# Mutating a nanobody against a bacterial DUF1844 domain-containing protein

The target is a bacterial DUF1844 domain-containing protein, or possibly one domain of it: MTEKDSPVSIDFSTFAVSLGSAALMGLGLAKNPATGNFEKNLDSAKLHIDLLTMLKEKTKGNLTKEEEELLNALLYDTKMRYVEVVKGESKEETKAK

The starting nanobody, numbered sequentially like the target: DVQLVESGGGLVQPGGSLRLSCAYSGSIDDILSMDWYRQAPGKERELVAGIIFYPSIGADSTNYADSVKGRFTISRDSAKNTVYLQMNSLKPEDTAVYYCNAYKDTDRGLYEYWGQGTQVTVSS

A model of the two together, with the target as the first chain:
């Protein structure tokens, strides 16, 4: 009865954070929990940023203040990290060995 | 729609200077970064210099390829929606088509835009 009658608490914030975490994994800034490794995939990172963007558009006018602030912060952070990661790739070319 | 227009390229002798401009048509408010890339014939396009806008903290962050540090300077003029690349102490290996690039935050996602390019030729 008890655990089955108390559904896992999935709320908007948990869902939004999961998308943000997936974007960070694609940026190589968080470990892939399945492999335990940092695995950069910029196409996947951009996909999840675009999913967060779609989520913001589809939920416009229907979020609490806290939910809206969280979503905006996730979008800002992931987008800025995306452009930073893209630019940081050129530093690796100076290594001789 | 966003258009990026580069100008200021040309022929210059080694040791000379050029200033490239990238004019942005449209609202700058949604632009996250503007960058200069270059591509020499038969080579891959490479990042030369970039500027990331952080309006929430009132700051910009600049970065440079190691091959141009100390010689090139990126800057912006927000009133003119223009980013500049000052290129000093030019070398023959700087010869390339230079492209302006921008990332824009849109209601449909993060979009990348490219200019048409401007030729820089460093030759004695």
């Amino acid at each position: 009865m008890t655990e089955k009658d108390s559904p896992v608490s999935i709320d908007f914030s948990t869902f939004a954070v999961s998308l943000g975490s997936a974007a960070l994994m694609g940026l190589g800034l968080a470990k892939n929990p399945a492999t335990g490794n940092f695995e950069k995939n910029l196409d996947s990172a951009k996909l999840h940023i675009d999913l967060l963007t779609m989520l913001k558009e589809k939920t416009k006018g229907n979020l609490t203040k806290e939910e809206e602030e969280l979503l905006n912060a996730l979008l800002y952070d992931t987008k800025m990290r995306y452009v930073e990661v893209v630019k940081g790739e050129s530093k690796e070319e100076t290594k001789a060995k | 729609d966003v258009q990026l227009v580069e100008s200021g390229g040309g022929l210059v002798q080694p040791g000379g200077s050029l200033r490239l401009s990238c004019a942005y048509s449209g609202s700058i408010d949604d632009i996250l970064s503007m960058d200069w890339y270059r591509q020499a014939p038969g080579k891959e396009r490479e990042l030369v210099a970039g500027i990331i806008f952080y309006p929430s903290i009132g700051a910009d962050s600049t970065n440079y390829a190691d091959s141009v540090k100390g010689r090139f300077t990126i800057s912006r003029d927000s009133a003119k929606n223009t980013v500049y690349l000052q290129m000093n102490s030019l070398k023959p290996e700087d010869t390339a088509v230079y492209y302006c690039n921008a990332y824009k935050d849109t209601d449909r996602g993060l979009y990348e835009y490219w200019g048409q390019g401007t030729q820089v030729t460093v030759s004695s």

All structures and binding changes here are computed predictions, not measurements.

## Trial 1: Ser33Asp and Ile52Tyr

Q: How do Ser33Asp in the binder's CDR1 loop and Ile52Tyr in CDR2 compare with the starting design?

A: The pair is predicted to bind worse, so the start remains the best design so far. Ser33 hydrogen-bonds to target Lys87, while Ile52 rests against target Val83, Glu84 and Lys87. The variant cannot be placed reliably, leaving its contacts unknown. Aspartate could suit a lysine, but tyrosine may be too bulky here.

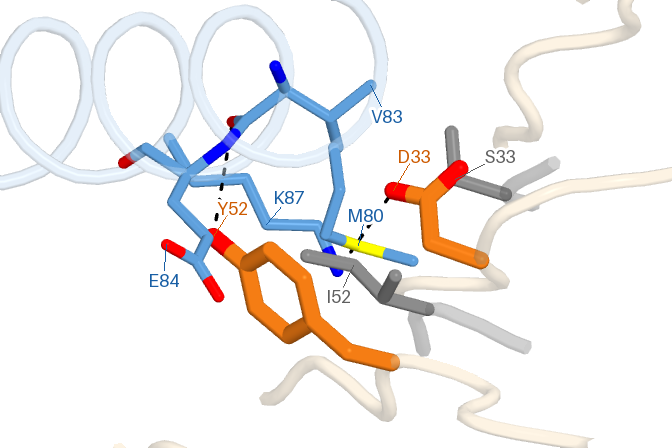
Ile52Tyr and Ser33Asp near target Met80, Val83, Glu84 and Lys87, with old side chains gray, new ones orange and target residues blue. Here and below, any dashes link polar atoms that lie close in one sampled model; some don't hold up in repeat predictions, and the text doesn't count them.

## Trial 2: Ile51Leu and Asp105Leu

Q: What happens with Ile51Leu in CDR2 and Asp105Leu in CDR3?

A: The variant scores far below the best design so far and is dropped. Ile51 only grazes target Lys87, whereas Asp105 lies against target Lys79 and forms a salt bridge with it. No dependable binding arrangement emerges. Leucine cannot pair with a charge, so the lost bridge is a plausible cause, though neither mutation is tested alone.

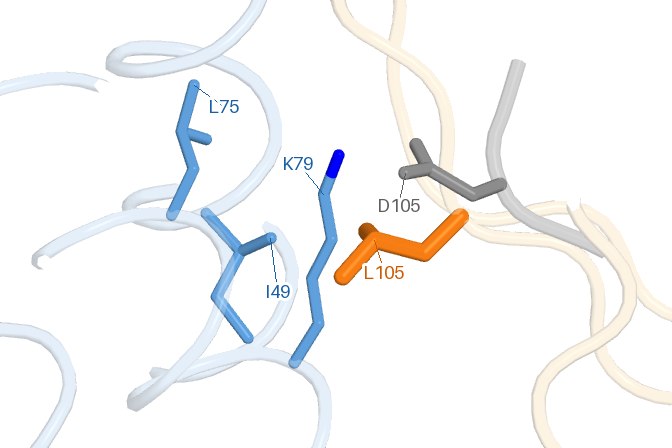
Asp105Leu, overlaid on the earlier pose, with target Ile49, Leu75 and Lys79.

## Trial 3: Arg108Glu and Leu110Gln

Q: What comes of pairing Arg108Glu with Leu110Gln in CDR3?

A: Together they are predicted to weaken binding greatly, and neither is kept. Arg108 brushes target Asp50 and Thr53. Leu110 leans on target Tyr82, and its backbone hydrogen-bonds to target Lys46. The variant's position is uncertain, but glutamate might repel that aspartate, and polar glutamine may cover the aromatic ring less well than leucine.

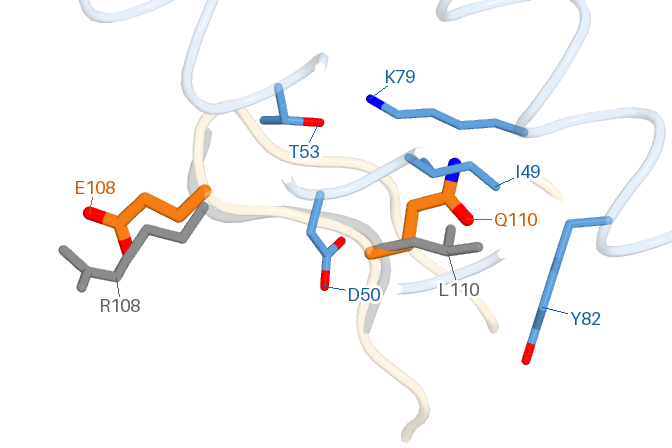
Leu110Gln and Arg108Glu, superimposed on the earlier pose, with target Ile49, Asp50, Thr53, Lys79 and Tyr82.

## Trial 4: Gly50Ser, Tyr103Lys and Asp107Asn

Q: How does Gly50Ser in CDR2 fare alongside Tyr103Lys and Asp107Asn in CDR3?

A: The trio comes out far behind in the prediction and is discarded. Gly50 hardly meets target Lys87, Tyr103 covers target Tyr82 and Val83, and Asp107 sits near the like charge of target Glu57. New contacts cannot be assigned. Asparagine should ease that repulsion, but any benefit may be outweighed by putting lysine's charge against a hydrophobic patch.

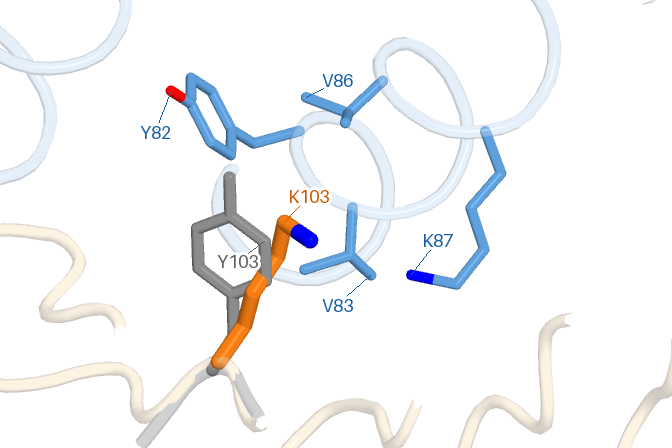
Tyr103Lys, laid onto the earlier pose, with target Tyr82, Val83, Val86 and Lys87.

## Trial 5: Phe53Leu and Tyr103Trp

Q: What is the effect of Phe53Leu in CDR2 with Tyr103Trp in CDR3?

A: Predicted binding is much worse, and both are set aside. Phe53 has only marginal contact with target Met80, while Tyr103 sits against target Tyr82 and Val83. The variant finds no convincing placement. Tryptophan preserves aromatic character, but its larger ring system may crowd the target's helix.

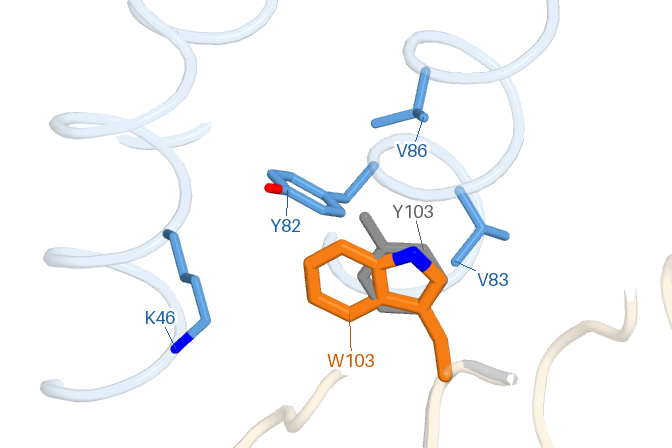
Tyr103Trp, overlaid on the earlier pose, with target Lys46, Tyr82, Val83 and Val86.

## Trial 6: Tyr54Trp and Asp107Ala

Q: Where do Tyr54Trp in CDR2 and Asp107Ala in CDR3 leave the design?

A: It scores far below the best design so far, which stays unchanged. Tyr54 both lies against target Met80 and hydrogen-bonds to target Glu84. The new complex is too uncertain to read. Alanine removes the negative charge near target Glu57, but tryptophan lacks tyrosine's hydroxyl and may be unable to reproduce its hydrogen bond.

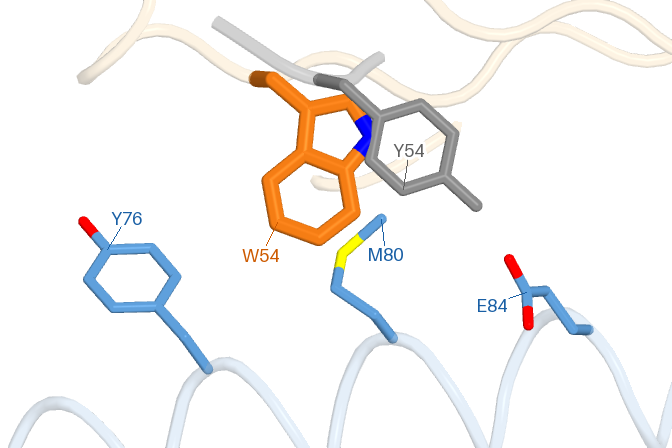
Tyr54Trp with target Tyr76, Met80 and Glu84.

## Trial 7: Leu32His, Asp105Tyr and Thr106Gly

Q: What follows from Leu32His in CDR1 plus Asp105Tyr and Thr106Gly in CDR3?

A: These mutations are predicted to impair binding and are not retained. Leu32 nestles against target Lys79 and Met80, Asp105 pairs with that lysine, and Thr106 skims target Thr53 and Lys79. With no trustworthy pose, the cause is open: histidine adds polarity to a hydrophobic contact, tyrosine forfeits the salt bridge, and glycine may loosen the loop.

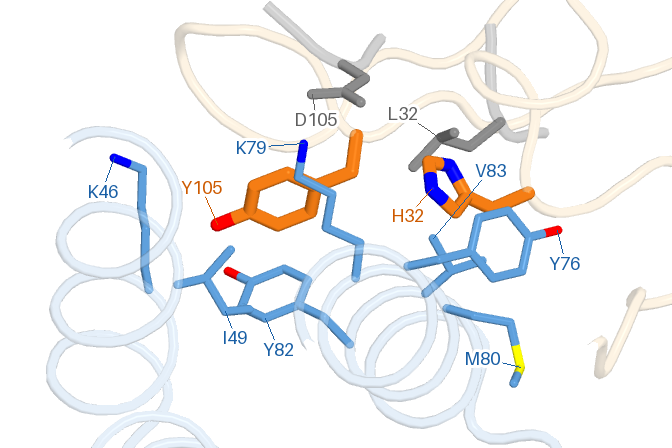
Leu32His and Asp105Tyr with target residues including Tyr76, Lys79, Met80 and Val83.

## Trial 8: Phe53Trp and Leu110Gln

Q: How does Phe53Trp in CDR2 combine with Leu110Gln in CDR3?

A: The combination is predicted to bind far worse and is dropped. Phe53 scarcely reaches target Met80, while Leu110 engages target Lys46 and Tyr82. The variant's contacts are unresolved. Glutamine could still make a backbone hydrogen bond, so this second setback with Leu110Gln hints that the hydrophobic side chain matters, although the added tryptophan could also contribute.

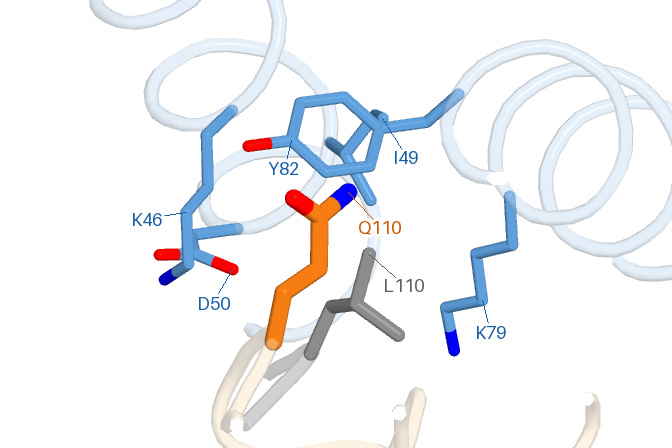
Leu110Gln, superimposed on the earlier pose, with target Lys46, Ile49, Asp50, Lys79 and Tyr82.

## Trial 9: Tyr54Trp and Tyr103Phe

Q: What about two aromatic swaps, Tyr54Trp in CDR2 and Tyr103Phe in CDR3?

A: They come out far behind in the prediction, and both tyrosines stay. The variant has no reliable docking position. Phenylalanine retains a ring that could meet target Tyr82 and Val83, whereas tryptophan alters the group that bonds to target Glu84. Suspicion therefore falls on Tyr54Trp, as in trial 6, without proof.

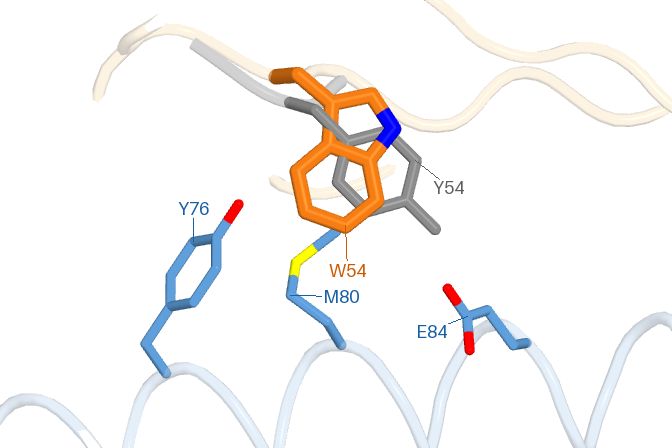
Tyr54Trp, laid onto the earlier pose, with target Tyr76, Met80 and Glu84.

## Trial 10: Gly50Asp, Ile52Asn and Ser56Ile

Q: What do Gly50Asp, Ile52Asn and Ser56Ile, all in CDR2, do together?

A: They are predicted to weaken binding sharply, and none is carried forward. Gly50 and Ser56 only graze target Lys87 and Tyr76, respectively, while Ile52 contacts target Val83, Glu84 and Lys87. Where the variant sits is unclear. Asparagine may be too polar to replace isoleucine, and aspartate may need room that glycine does not.

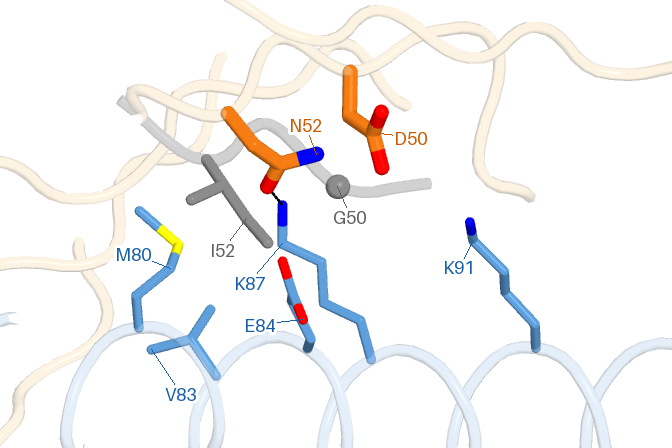
Ile52Asn and Gly50Asp with target Met80, Val83, Glu84, Lys87 and Lys91.

## Trial 11: Phe53His and Ser56Arg

Q: How does the design respond to Phe53His and Ser56Arg in CDR2?

A: The pair is predicted to improve binding and becomes the best design so far. His53, like Phe53, just brushes target Met80. Where Ser56 hardly reaches target Tyr76, Arg56 lies against it and hydrogen-bonds to the backbone of target Asn72. The binder's Pro55 now also settles against that tyrosine. Arginine's length and hydrogen-bond donors probably explain the gain, though a contribution from histidine cannot be excluded.

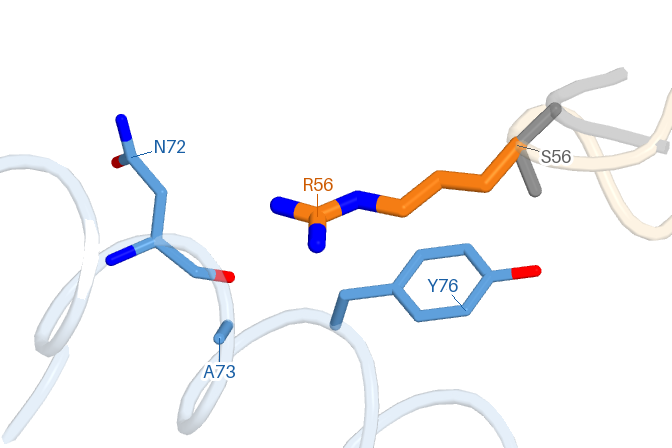
Ser56Arg with target Asn72, Ala73 and Tyr76.

## Trial 12: Ile52Trp and Arg56Trp

Q: What results from two tryptophans in CDR2, Ile52Trp and Arg56Trp?

A: The variant scores far below the best design so far and is discarded. Its placement is uncertain. At binder position 56, tryptophan may fail to reproduce arginine's bond to target Asn72. At position 52, it may crowd target Val83, Glu84 and Lys87. Tyrosine, asparagine and tryptophan there all accompany setbacks, suggesting a preference for a compact hydrophobic residue.

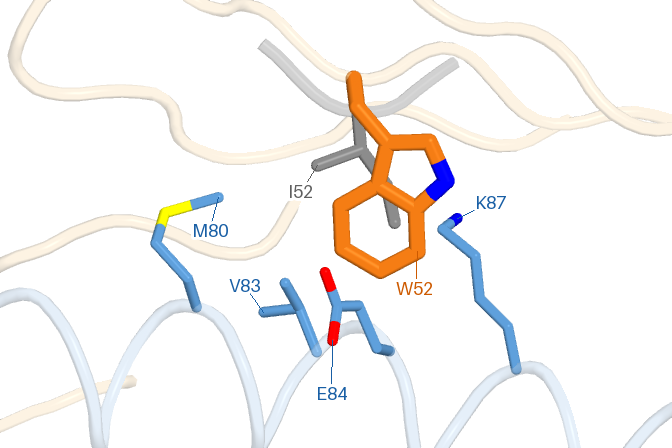
Ile52Trp, overlaid on the earlier pose, with target Met80, Val83, Glu84 and Lys87.

## Trial 13: Ser33Arg and Arg108Trp

Q: How do Ser33Arg in CDR1 and Arg108Trp in CDR3 perform?

A: They are predicted to impair binding severely, so neither stays. Ser33 now only skims target Val83 and Lys87, and Arg108 is equally peripheral to target Asp50 and Thr53. These slight contacts do not explain the loss, and the variant yields no credible pose. Added bulk, or a positive charge beside target Lys87, may be responsible.

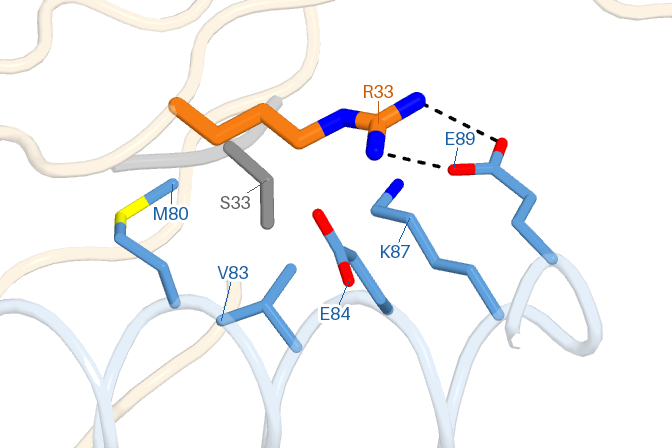
Ser33Arg with target Met80, Val83, Glu84, Lys87 and Glu89.

## Trial 14: Pro55Tyr, Arg56Val and Arg108Asp

Q: What happens when Pro55Tyr and Arg56Val in CDR2 join Arg108Asp in CDR3?

A: The set comes out far behind in the prediction and is dropped. Pro55 and Arg56 both rest on target Tyr76, and the variant's own contacts are unknown. Replacing proline may reshape the loop, valine's side chain cannot hydrogen-bond to target Asn72, and the new aspartate may repel target Asp50.

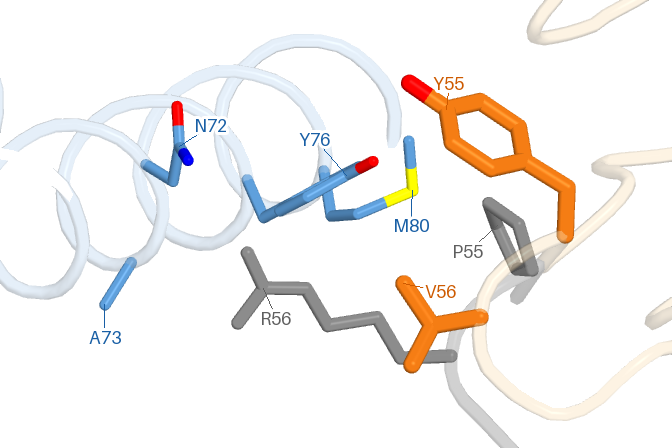
Arg56Val and Pro55Tyr with target Asn72, Ala73, Tyr76 and Met80.

## Trial 15: Arg56Val and Leu110Gln

Q: What is the outcome of Arg56Val in CDR2 with Leu110Gln in CDR3?

A: Binding is predicted to be far weaker, and the trial 11 design stands. Arg56 holds target Asn72 and Tyr76, while Leu110 now lies against target Lys79 as well as Tyr82. No clear pose emerges. Short valine and polar glutamine may undermine two separate anchors at once.

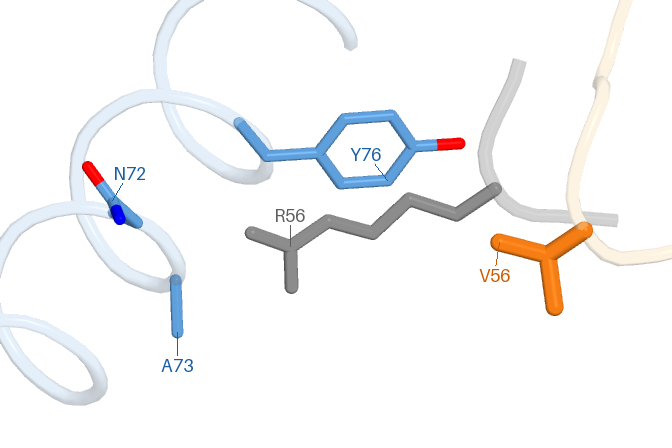
Arg56Val, superimposed on the earlier pose, with target Asn72, Ala73 and Tyr76.

## Trial 16: Ile57Thr, Gly58Asn and Tyr103Ile

Q: How do Ile57Thr and Gly58Asn in CDR2 fare with Tyr103Ile in CDR3?

A: The variant scores above the best design so far and replaces it. Binder positions 57 and 58 have no consistent target contact before or after. Tyr103 at this stage reaches target Tyr82, Val83 and Val86, whereas Ile103 keeps only the contact with Val83. The contacts therefore do not explain the gain. A compact hydrophobic residue may fit more easily than the lysine or aromatics tried here, or the CDR2 mutations may help indirectly.

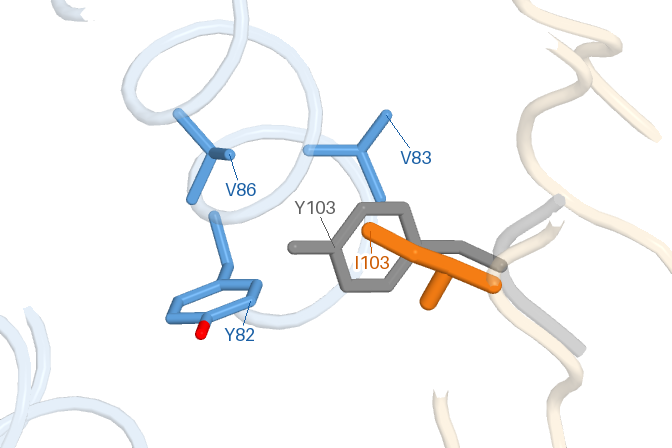
Tyr103Ile with target Tyr82, Val83 and Val86.

## Trial 17: Ile28Thr and Asp107Pro

Q: What comes of Ile28Thr in CDR1 and Asp107Pro in CDR3?

A: They are predicted to strengthen binding, and both are kept. Neither Ile28 nor Thr28 touches the target consistently. Pro107 rests against target Glu57, replacing aspartate's like-charge encounter, and the binder's framework Leu47 regains contact with target Lys87. Relieving repulsion may help, yet asparagine and alanine also remove the charge and appear in poorer variants. Their accompanying mutations may mask a benefit, or proline's rigid ring may matter; Thr28's share is unknown.

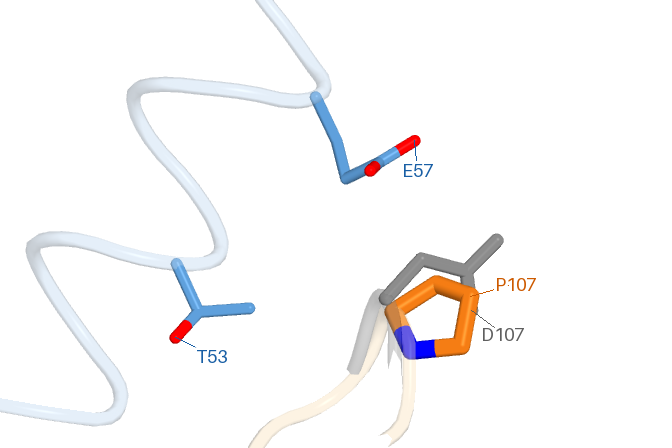
Asp107Pro with target Thr53 and Glu57.

## The resulting design

The best design overall carries Ile28Thr, Phe53His, Ser56Arg, Ile57Thr, Gly58Asn, Tyr103Ile and Asp107Pro. It scores far above the start, and its interface is predicted with moderate confidence.

Its sequence is: DVQLVESGGGLVQPGGSLRLSCAYSGSTDDILSMDWYRQAPGKERELVAGIIHYPRTNADSTNYADSVKGRFTISRDSAKNTVYLQMNSLKPEDTAVYYCNAIKDTPRGLYEYWGQGTQVTVSS

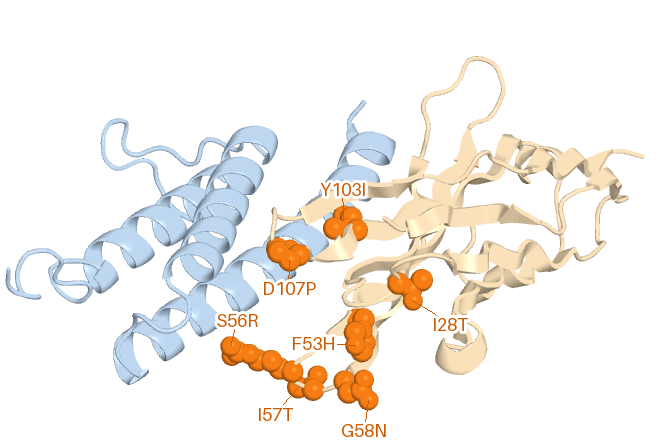
The whole final complex, with the target pale blue, the binder pale orange and side chains that differ from the start as orange spheres.

## What this target wants from a binder

The predictions favor hydrophobic cover over the target's helices. Binder Leu32 meets target Met80 and Val83, Ile52 meets target Val83 and Glu84, and Leu110 meets target Ile49, Lys79 and Tyr82, while its backbone hydrogen-bonds to target Lys46 and Asp50.

Around these, the modelled interface uses specific polar partners. Binder Asp35 and Asp105 form salt bridges with target Lys87 and Lys79, respectively, and binder Leu47 also contacts the former. Binder Tyr54 covers target Met80 and bonds to target Glu84. Binder Pro55 and Arg56 lie against target Tyr76, with the arginine reaching the backbone of target Asn72. Uncharged binder Pro107 sits beside target Glu57.

The predictions disfavor variants that put polar residues at binder positions 32, 52 or 110, enlarge positions 52 or 54, or give up Asp105 or Arg56. Because every trial combines mutations, each of these preferences is an inference.